The target was the bleomycin resistance protein from Rhodospirillales.

Target sequence: MARILSLRAELPSPDLDLSLPFYERLGFQVEGRHGDGFALLEREGWILHLWRTDDPALCRASSVYLQVDDVDGFHAAALAAGVKPFRGPPADRSWGMREVYYLDPAGCLLKVGQDADEDATDRD

Starting binder sequence: SEEEVRREMQEFTEDLIDQVREYGGIYSPEDRIAQFQQFAQAEAEERGGASEELYQENLARFKEALQ

Computed backbone of the complex, before any changes:
């Protein structure tokens, strides 16, 4: 039976030259690029593809979720690199995650989160 | 509260204005308005249904920023 060897996120962009610096400020490295149509980014062994489209509706409908070990640290590093969050700083959400969001240059939504309180048990 | 909902909608609107100012040439004004409408509806639903009046105020602000 075939084994899955990896799972990669793919996000659209109308202009890779605008999108790539945003991800580089967030600590991704460009590992490959094919003209204006495709780029491969990597951070900590995780792969993100950018693919070119002229359709803005695809971009604003696209998202990726990054589960991180320290969402406040992620946010602090992003601010230091000149990347501001979308809809405010990290906050605890009703679904048990602490999250911060970013809107990339194409309008794709990056969601970054961690478990808000792993020591808590359900309480009456 | 109505005050908190108003403030959050205004901050969301300014975040999208900042996006337009930084990357503005890649999308038409029509596409930018569609982006605003999509995210503003999601924002209003999370806040328990911001009023239509509040939505139209922020849409007008956003349209002014598109020039």
């Amino acid at each position: 039976m075939a084994r899955i060897l990896s799972l990669r996120a793919e996000l659209p962009s109308p202009d890779l030259d605008l999108s790539l610096p945003f991800y580089e400020r967030l600590g991704f490295q460009v590992e490959g690029r094919h003209g204006d149509g495709f780029a491969l980014l990597e951070r900590e062994g995780w792969i993100l593809h950018l693919w070119r489209t002229d359709d803005p509706a695809l971009c604003r409908a696209s998202s990726v979720y990054l589960q991180v070990d320290d969402v406040d640290g992620f946010h602090a590093a992003a601010l230091a690199a000149g990347v501001k969050p979308f809809r405010g700083p990290p906050a605890d959400r009703s679904w048990g995650m602490r999250e911060v969001y970013y809107l990339d240059p194409a309008g794709c939504l990056l969601k970054v989160g961690q478990d808000a309180d792993e020591d808590a048990t359900d309480r009456d | 509260s109505e005050e908190e909902v108003r403030r959050e909608m205004q901050e969301f609107t300014e975040d999208l204005i900042d996006q337009v100012r930084e990357y503005g040439g890649i999308y038409s004004p029509e596409d930018r308005i569609a982006q605003f409408q999509q995210f503003a509806q999601a924002e209003a639903e999370e806040r328990g249904g911001a009023s239509e009046e509040l939505y139209q105020e922020n849409l007008a602000r956003f349209k002014e920023a598109l020039q």

Binding was never measured; every structure and outcome below is a computational prediction.

## Step 1: V20Y and Q35L

The binder substitutions V20Y and Q35L gave a large predicted loss. V20, in helix 1, had made no stable target contact, and Q35, in helix 2, had only grazed target R60, L103 and G107. The variant could not be placed reliably on the target, so contacts did not explain the loss. The starting design remained the running best.

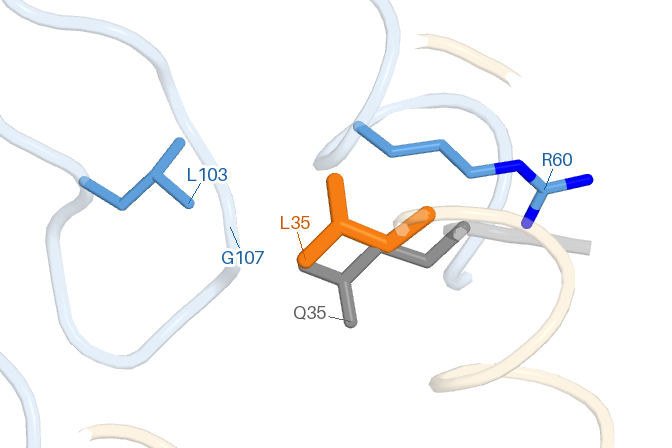
Q35L beside target R60, L103 and G107, with the old side chain in gray, the new one in orange and target residues in blue. Dashes in these pictures mark polar contacts in a single prediction; the text follows the consensus of the predictions, so the two can differ.

## Step 2: A34E and F39Y

With A34E and F39Y in helix 2, predicted affinity decreased. E34 formed a salt bridge with target R60, which alanine had scarcely reached. Y39 kept the packing on target L103 and hydrogen-bonded to the G107 backbone, but no longer packed on F86. The new polar contacts may not have repaid that lost aromatic packing.

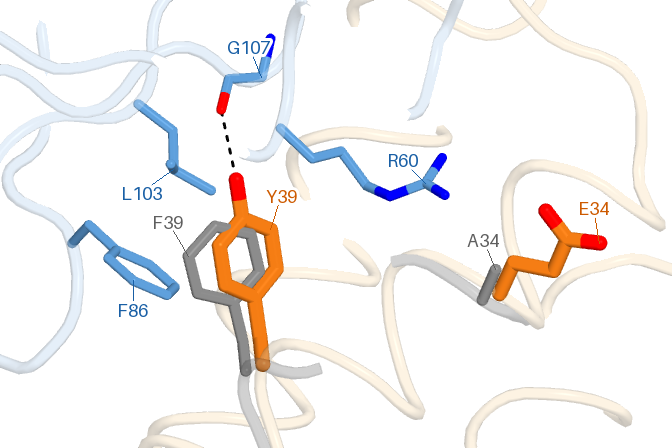
F39Y and A34E with target R60, F86, L103 and G107.

## Step 3: D15S and Q19G

D15S and Q19G, both in helix 1, made a poorer predicted binder. S15 still lay against target F86 but lacked the aspartate's hydrogen bond to the R87 backbone. G19 gave up the glutamine's packing on target L103 and its hydrogen bond to the D104 backbone. Either loss could have mattered, as could glycine's tendency to loosen a helix.

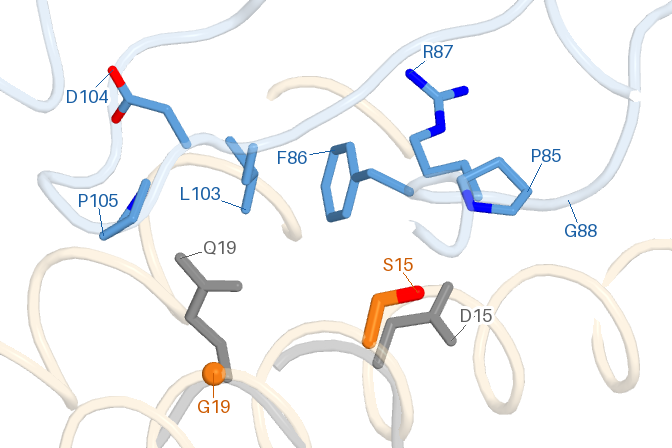
D15S and Q19G near target F86, R87, L103 and D104.

## Step 4: Y23W and D31Q

The design with Y23W in the loop and D31Q in helix 2 was far inferior by the score. Y23 had rested on target P105, and the larger tryptophan also reached P21, F22 and R25. However, Q31 kept little of the aspartate's packing on target P56, and binder Q38 lost its hydrogen bond to the target R60 backbone. Broader loop contact may have come at the expense of helix 2.

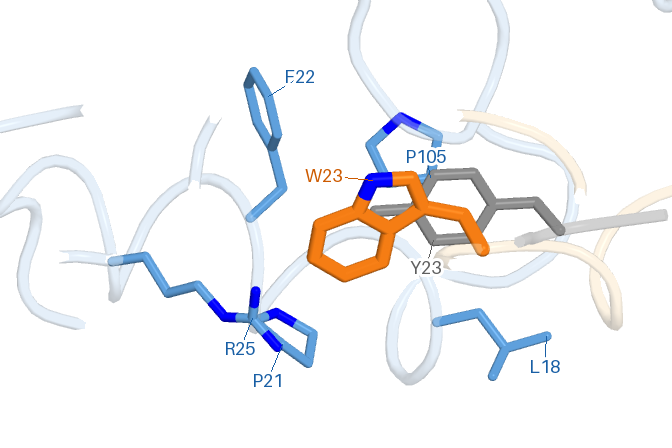
Y23W among target L18, P21, F22, R25 and P105.

## Step 5: F12K and D15W

After F12K and D15W in helix 1, predicted affinity decreased sharply. Both original residues had packed on target F86, and D15 had hydrogen-bonded to the target R87 backbone. No dependable binding arrangement emerged for the variant. Placing a charge and a bulky ring beside F86 was a plausible but unconfirmed cause.

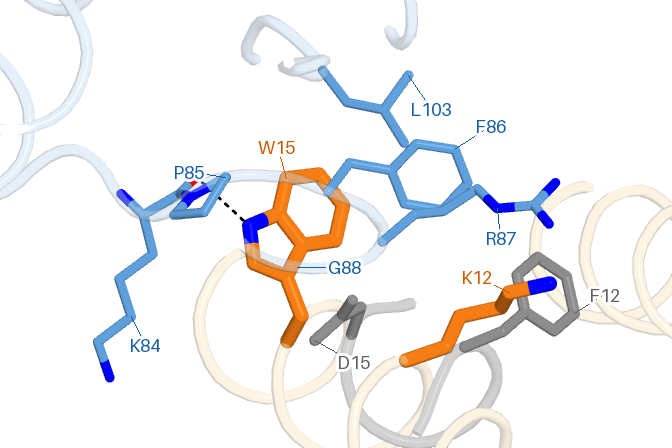
D15W and F12K near target K84, F86, R87 and L103.

## Step 6: Q19N and Y23L

Q19N in helix 1 and Y23L in the loop had a strongly negative predicted effect. The original residues had together engaged target L103, D104 and P105. Asparagine's shorter reach and leucine's lack of a flat ring might have weakened this hold, but the variant's position was too uncertain to tell.

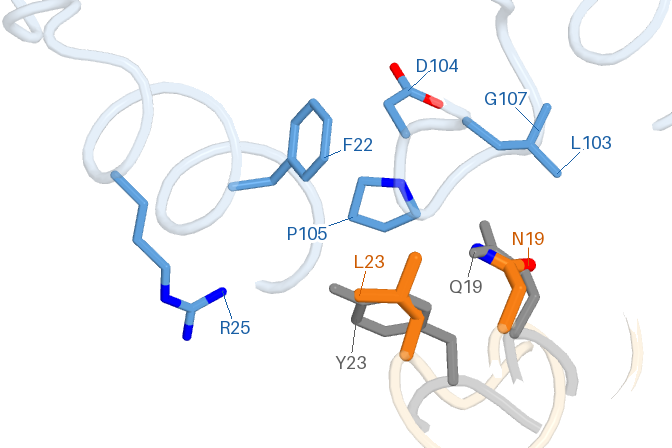
Y23L and Q19N, with the variant laid onto the earlier design's pose, near target L103, D104 and P105.

## Step 7: Q10E and Q19H

Q10E and Q19H in helix 1 produced a predicted gain. Position 10 made no lasting target contact before or after. H19 preserved the glutamine's contacts with target L103 and D104, and added packing on P105 and a hydrogen bond to its backbone. Binder F12 also came to pack on target R87.

Histidine offers a flat ring with hydrogen-bonding nitrogens, which suits a patch of nonpolar side chains and exposed backbone. It was the likelier contributor, though it was not tested alone. Both substitutions entered the running best.

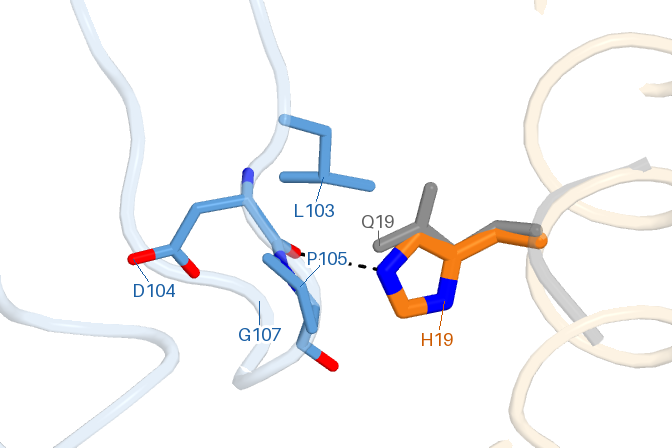
Q19H with target L103, D104, P105 and G107.

## Step 8: Y27M and F39E

Combining Y27M in the loop with F39E in helix 2 gave a much poorer predicted binder. Y27 had packed on target P14, P56 and A106 and hydrogen-bonded to the A106 backbone; methionine kept only the A106 packing. E39 left target L103 and formed a salt bridge with R87, while binder E46 lost its own bridge to that arginine. Aromatic packing had apparently been traded for an ion pair that merely replaced another.

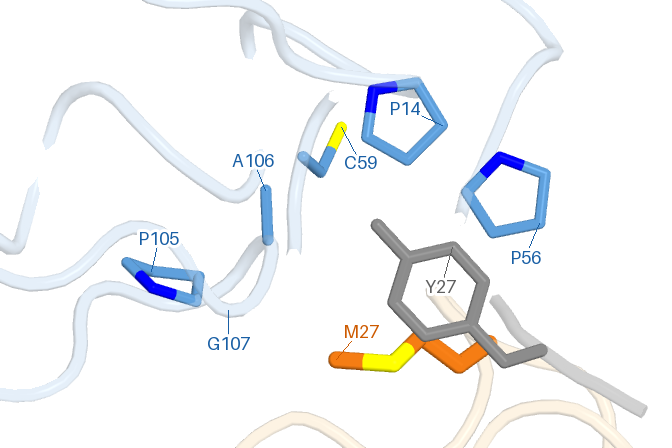
Y27M near target P14, P56 and A106.

## Step 9: F12L and E43Y

With F12L in helix 1 and E43Y in helix 2, predicted affinity increased. L12 packed on target F86 and R87, as phenylalanine had. Y43 replaced a salt bridge to target R87 with packing, and binder E11 also settled against that arginine. Binder R47 no longer sat near the like charges of target R87 and R93.

Arginine has a flat charged group and a hydrocarbon stem, so it can accept packing partners as well as acids. Such packing and reduced repulsion may both have helped. The pair was carried forward.

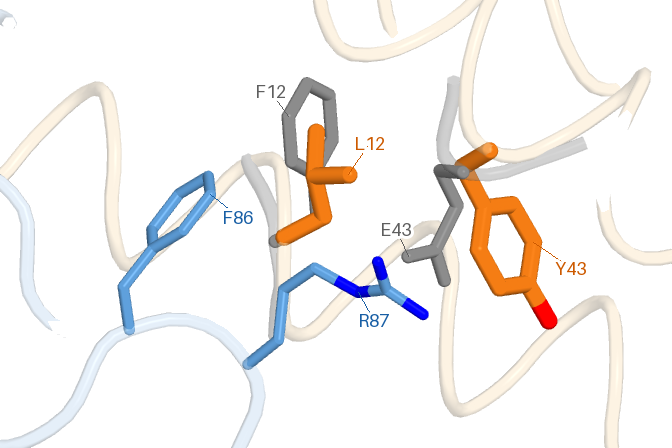
F12L and E43Y beside target F86 and R87.

## Step 10: G24P and I26L

The loop substitutions G24P and I26L gave a design that was superior by the score. I26 had only brushed target P14, L18 and P105 in the running best, whereas L26 packed on P14. Neither residue at position 24 made steady target contact. Proline may have stiffened the loop, and leucine's branching may have fitted P14 better. Both joined the running best.

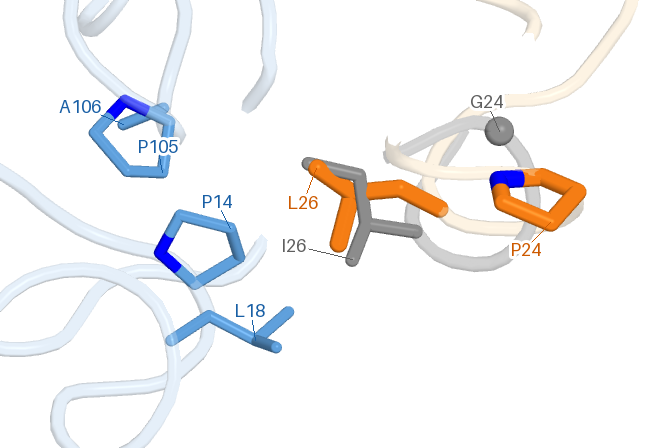
I26L and G24P with target P14, L18, P105 and A106.

## Step 11: D18E and Y27K

D18E in helix 1 and Y27K in the loop brought a large predicted loss. E18 retained the aspartate's salt bridge with target K84. K27 kept the packing and backbone hydrogen bond at target A106 but lost P14 and P56, and binder Q38 lost a hydrogen bond to target R60. As in step 8, a flexible chain seemed a poor replacement for a ring lying against prolines.

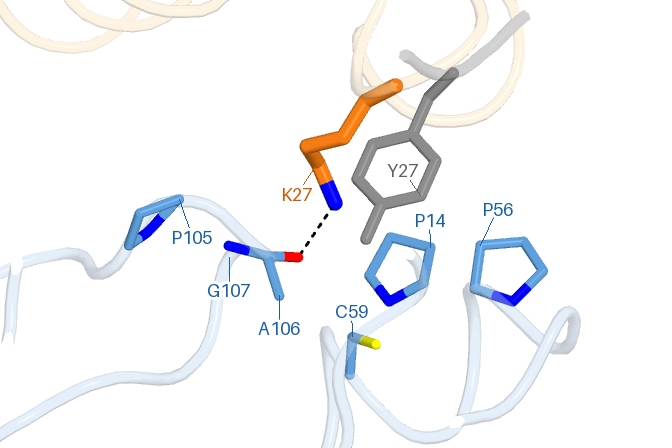
Y27K near target P14, P56 and A106.

## Step 12: E11D and A34W

For E11D in helix 1 and A34W in helix 2, the predicted effect was strongly negative. The shorter D11 no longer reached target R87. W34 packed on target A57 and R60, but binder Q38's hydrogen bonding to R60 was rearranged and partly lost, and binder F39 left target L109. The bulky ring may have disturbed the seating of helix 2.

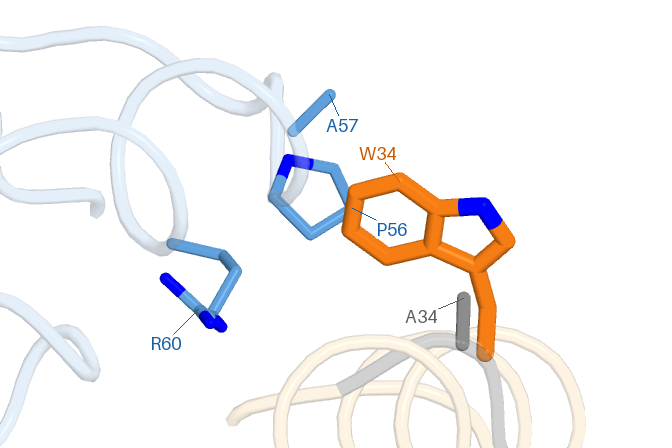
A34W with target P56, A57 and R60.

## Step 13: E11D and Y23N

When E11D was paired with the loop substitution Y23N, predicted affinity decreased. D11 again lost the packing on target R87. N23 only skimmed target L18 and P105, where tyrosine had packed on the proline. Both shorter side chains gave up contact, so either could have been responsible.

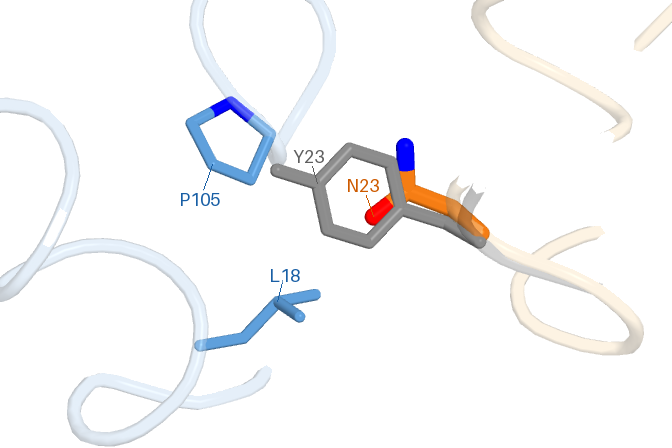
Y23N beside target L18 and P105.

## Step 14: A34L and F39E

A34L and F39E in helix 2 left predicted affinity about unchanged. E39 kept the packing on target F86 but lost L103 and L109. At target R60, L34 added packing and binder D31 a salt bridge, while binder Q38 lost a hydrogen bond. Gains and losses may have cancelled, or F39 may have mattered less than its contacts suggested, which would point to Y27M as the main liability in step 8. The running best was retained.

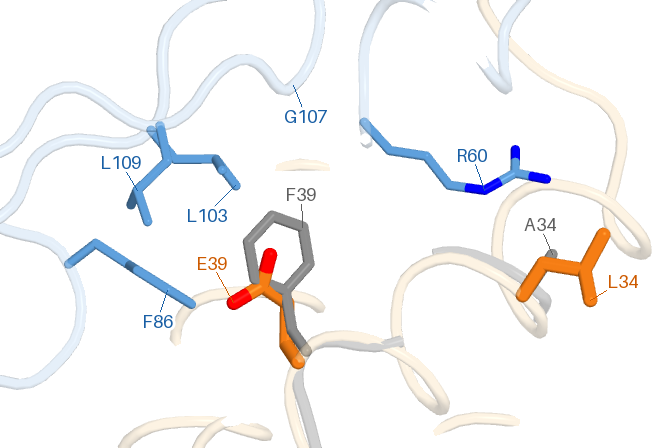
F39E and A34L near target R60, F86, L103 and L109.

## Step 15: L12F and Q35L

The reversion L12F in helix 1, together with Q35L in helix 2, was far inferior by the score. Locally little changed: F12 packed on target F86 and R87, and L35 grazed target R60. Farther away, binder Y27 lost target P14 and P56, and binder E11 lost target R87, suggesting a shift of the binder. Q35L had also accompanied the large loss in step 1, but it was never tried alone.

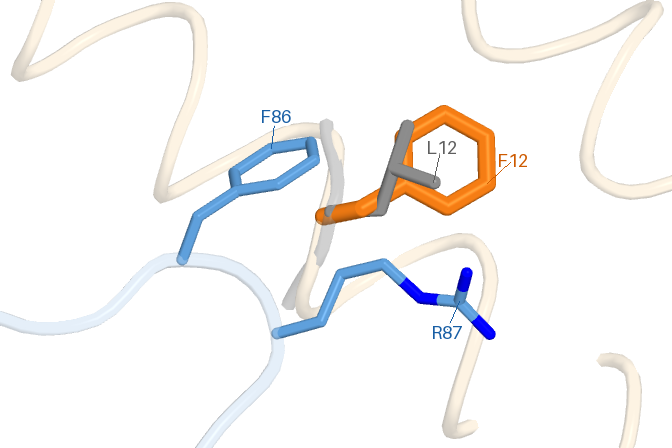
L12F with target F86 and R87.

## Step 16: L16M and Y27D

L16M in helix 1 and Y27D in the loop made a far poorer predicted binder. M16 packed on target F86, as leucine had. D27 made only faint contact with target P56 and A106, losing the tyrosine's packing and hydrogen bond, and binder Q38 loosened its hold on target R60. A short, charged side chain probably suited the largely nonpolar site around position 27 badly.

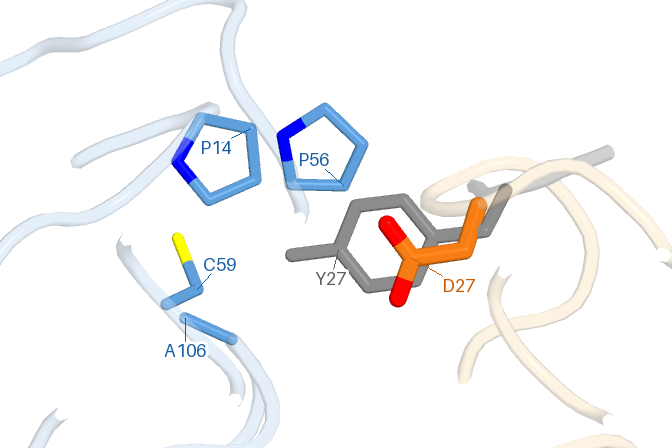
Y27D among target P14, P56, C59 and A106.

## Step 17: E11Q and E46L

E11Q in helix 1 and E46L in helix 2 resulted in a predicted loss. Q11 still packed on target R87. L46 lost the glutamate's salt bridge with target R87 and its packing on W95, and binder Y43 also came away from R87. The contacts made E46L the likelier cause.

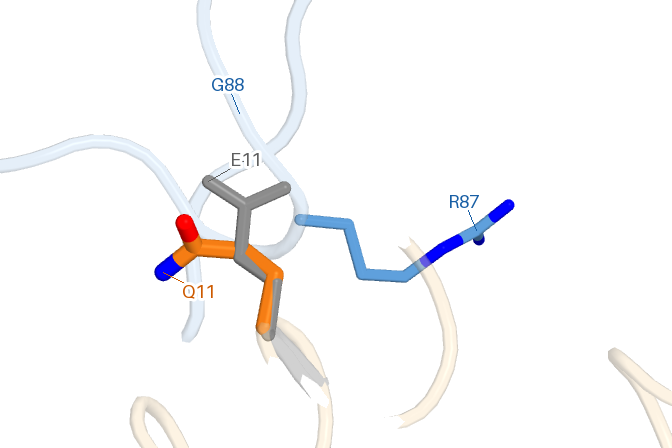
E11Q beside target R87 and G88.

## The overall best design

The design from step 10 was the best overall and a far better predicted binder than the start, with a confidently modelled interface. It carried Q10E, F12L, Q19H, G24P, I26L and E43Y.

Final binder sequence: SEEEVRREMEELTEDLIDHVREYPGLYSPEDRIAQFQQFAQAYAEERGGASEELYQENLARFKEALQ

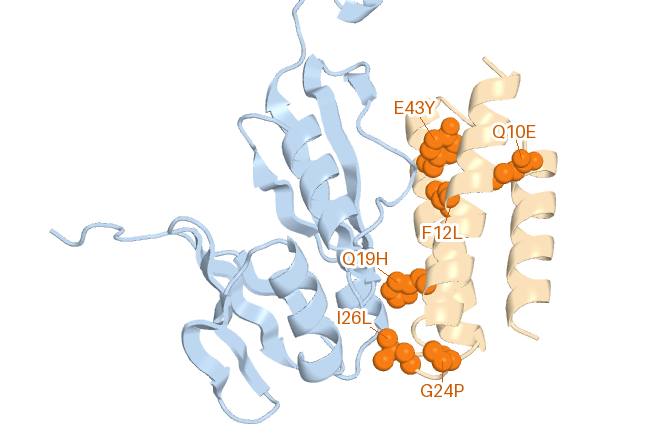
The whole final complex, with the target in pale blue, the binder in pale orange and the side chains that differ from the start as orange spheres.

## What the predictions favored

Because substitutions came in pairs, preferences at single positions were inferences. On binder helix 1, the predictions favored leucines at 12 and 16 against target F86, aspartate at 15 for the R87 backbone, and histidine at 19 along L103 to P105. An acid at binder position 18 paired with target K84. Target R87 was best served by a mix of packing and charge, from binder E11, Y43 and E46.

In the binder loop, they favored tyrosine at 27 against target P14, P56 and A106; every replacement tried there accompanied a large predicted loss. They also favored tyrosine at 23 on target P105, and proline at 24 together with leucine at 26, which met target P14. On helix 2, binder Q38 hydrogen-bonded to target R60, while binder F39 covered target F86, L103 and L109 but proved replaceable in one pairing.

The predictions disfavored variants with shorter side chains at binder positions 11, 19 or 23, tryptophan at 15, 23 or 34, lysine at 12, or leucine at 35 or 46. New contacts often failed to raise predicted affinity when established ones were lost elsewhere.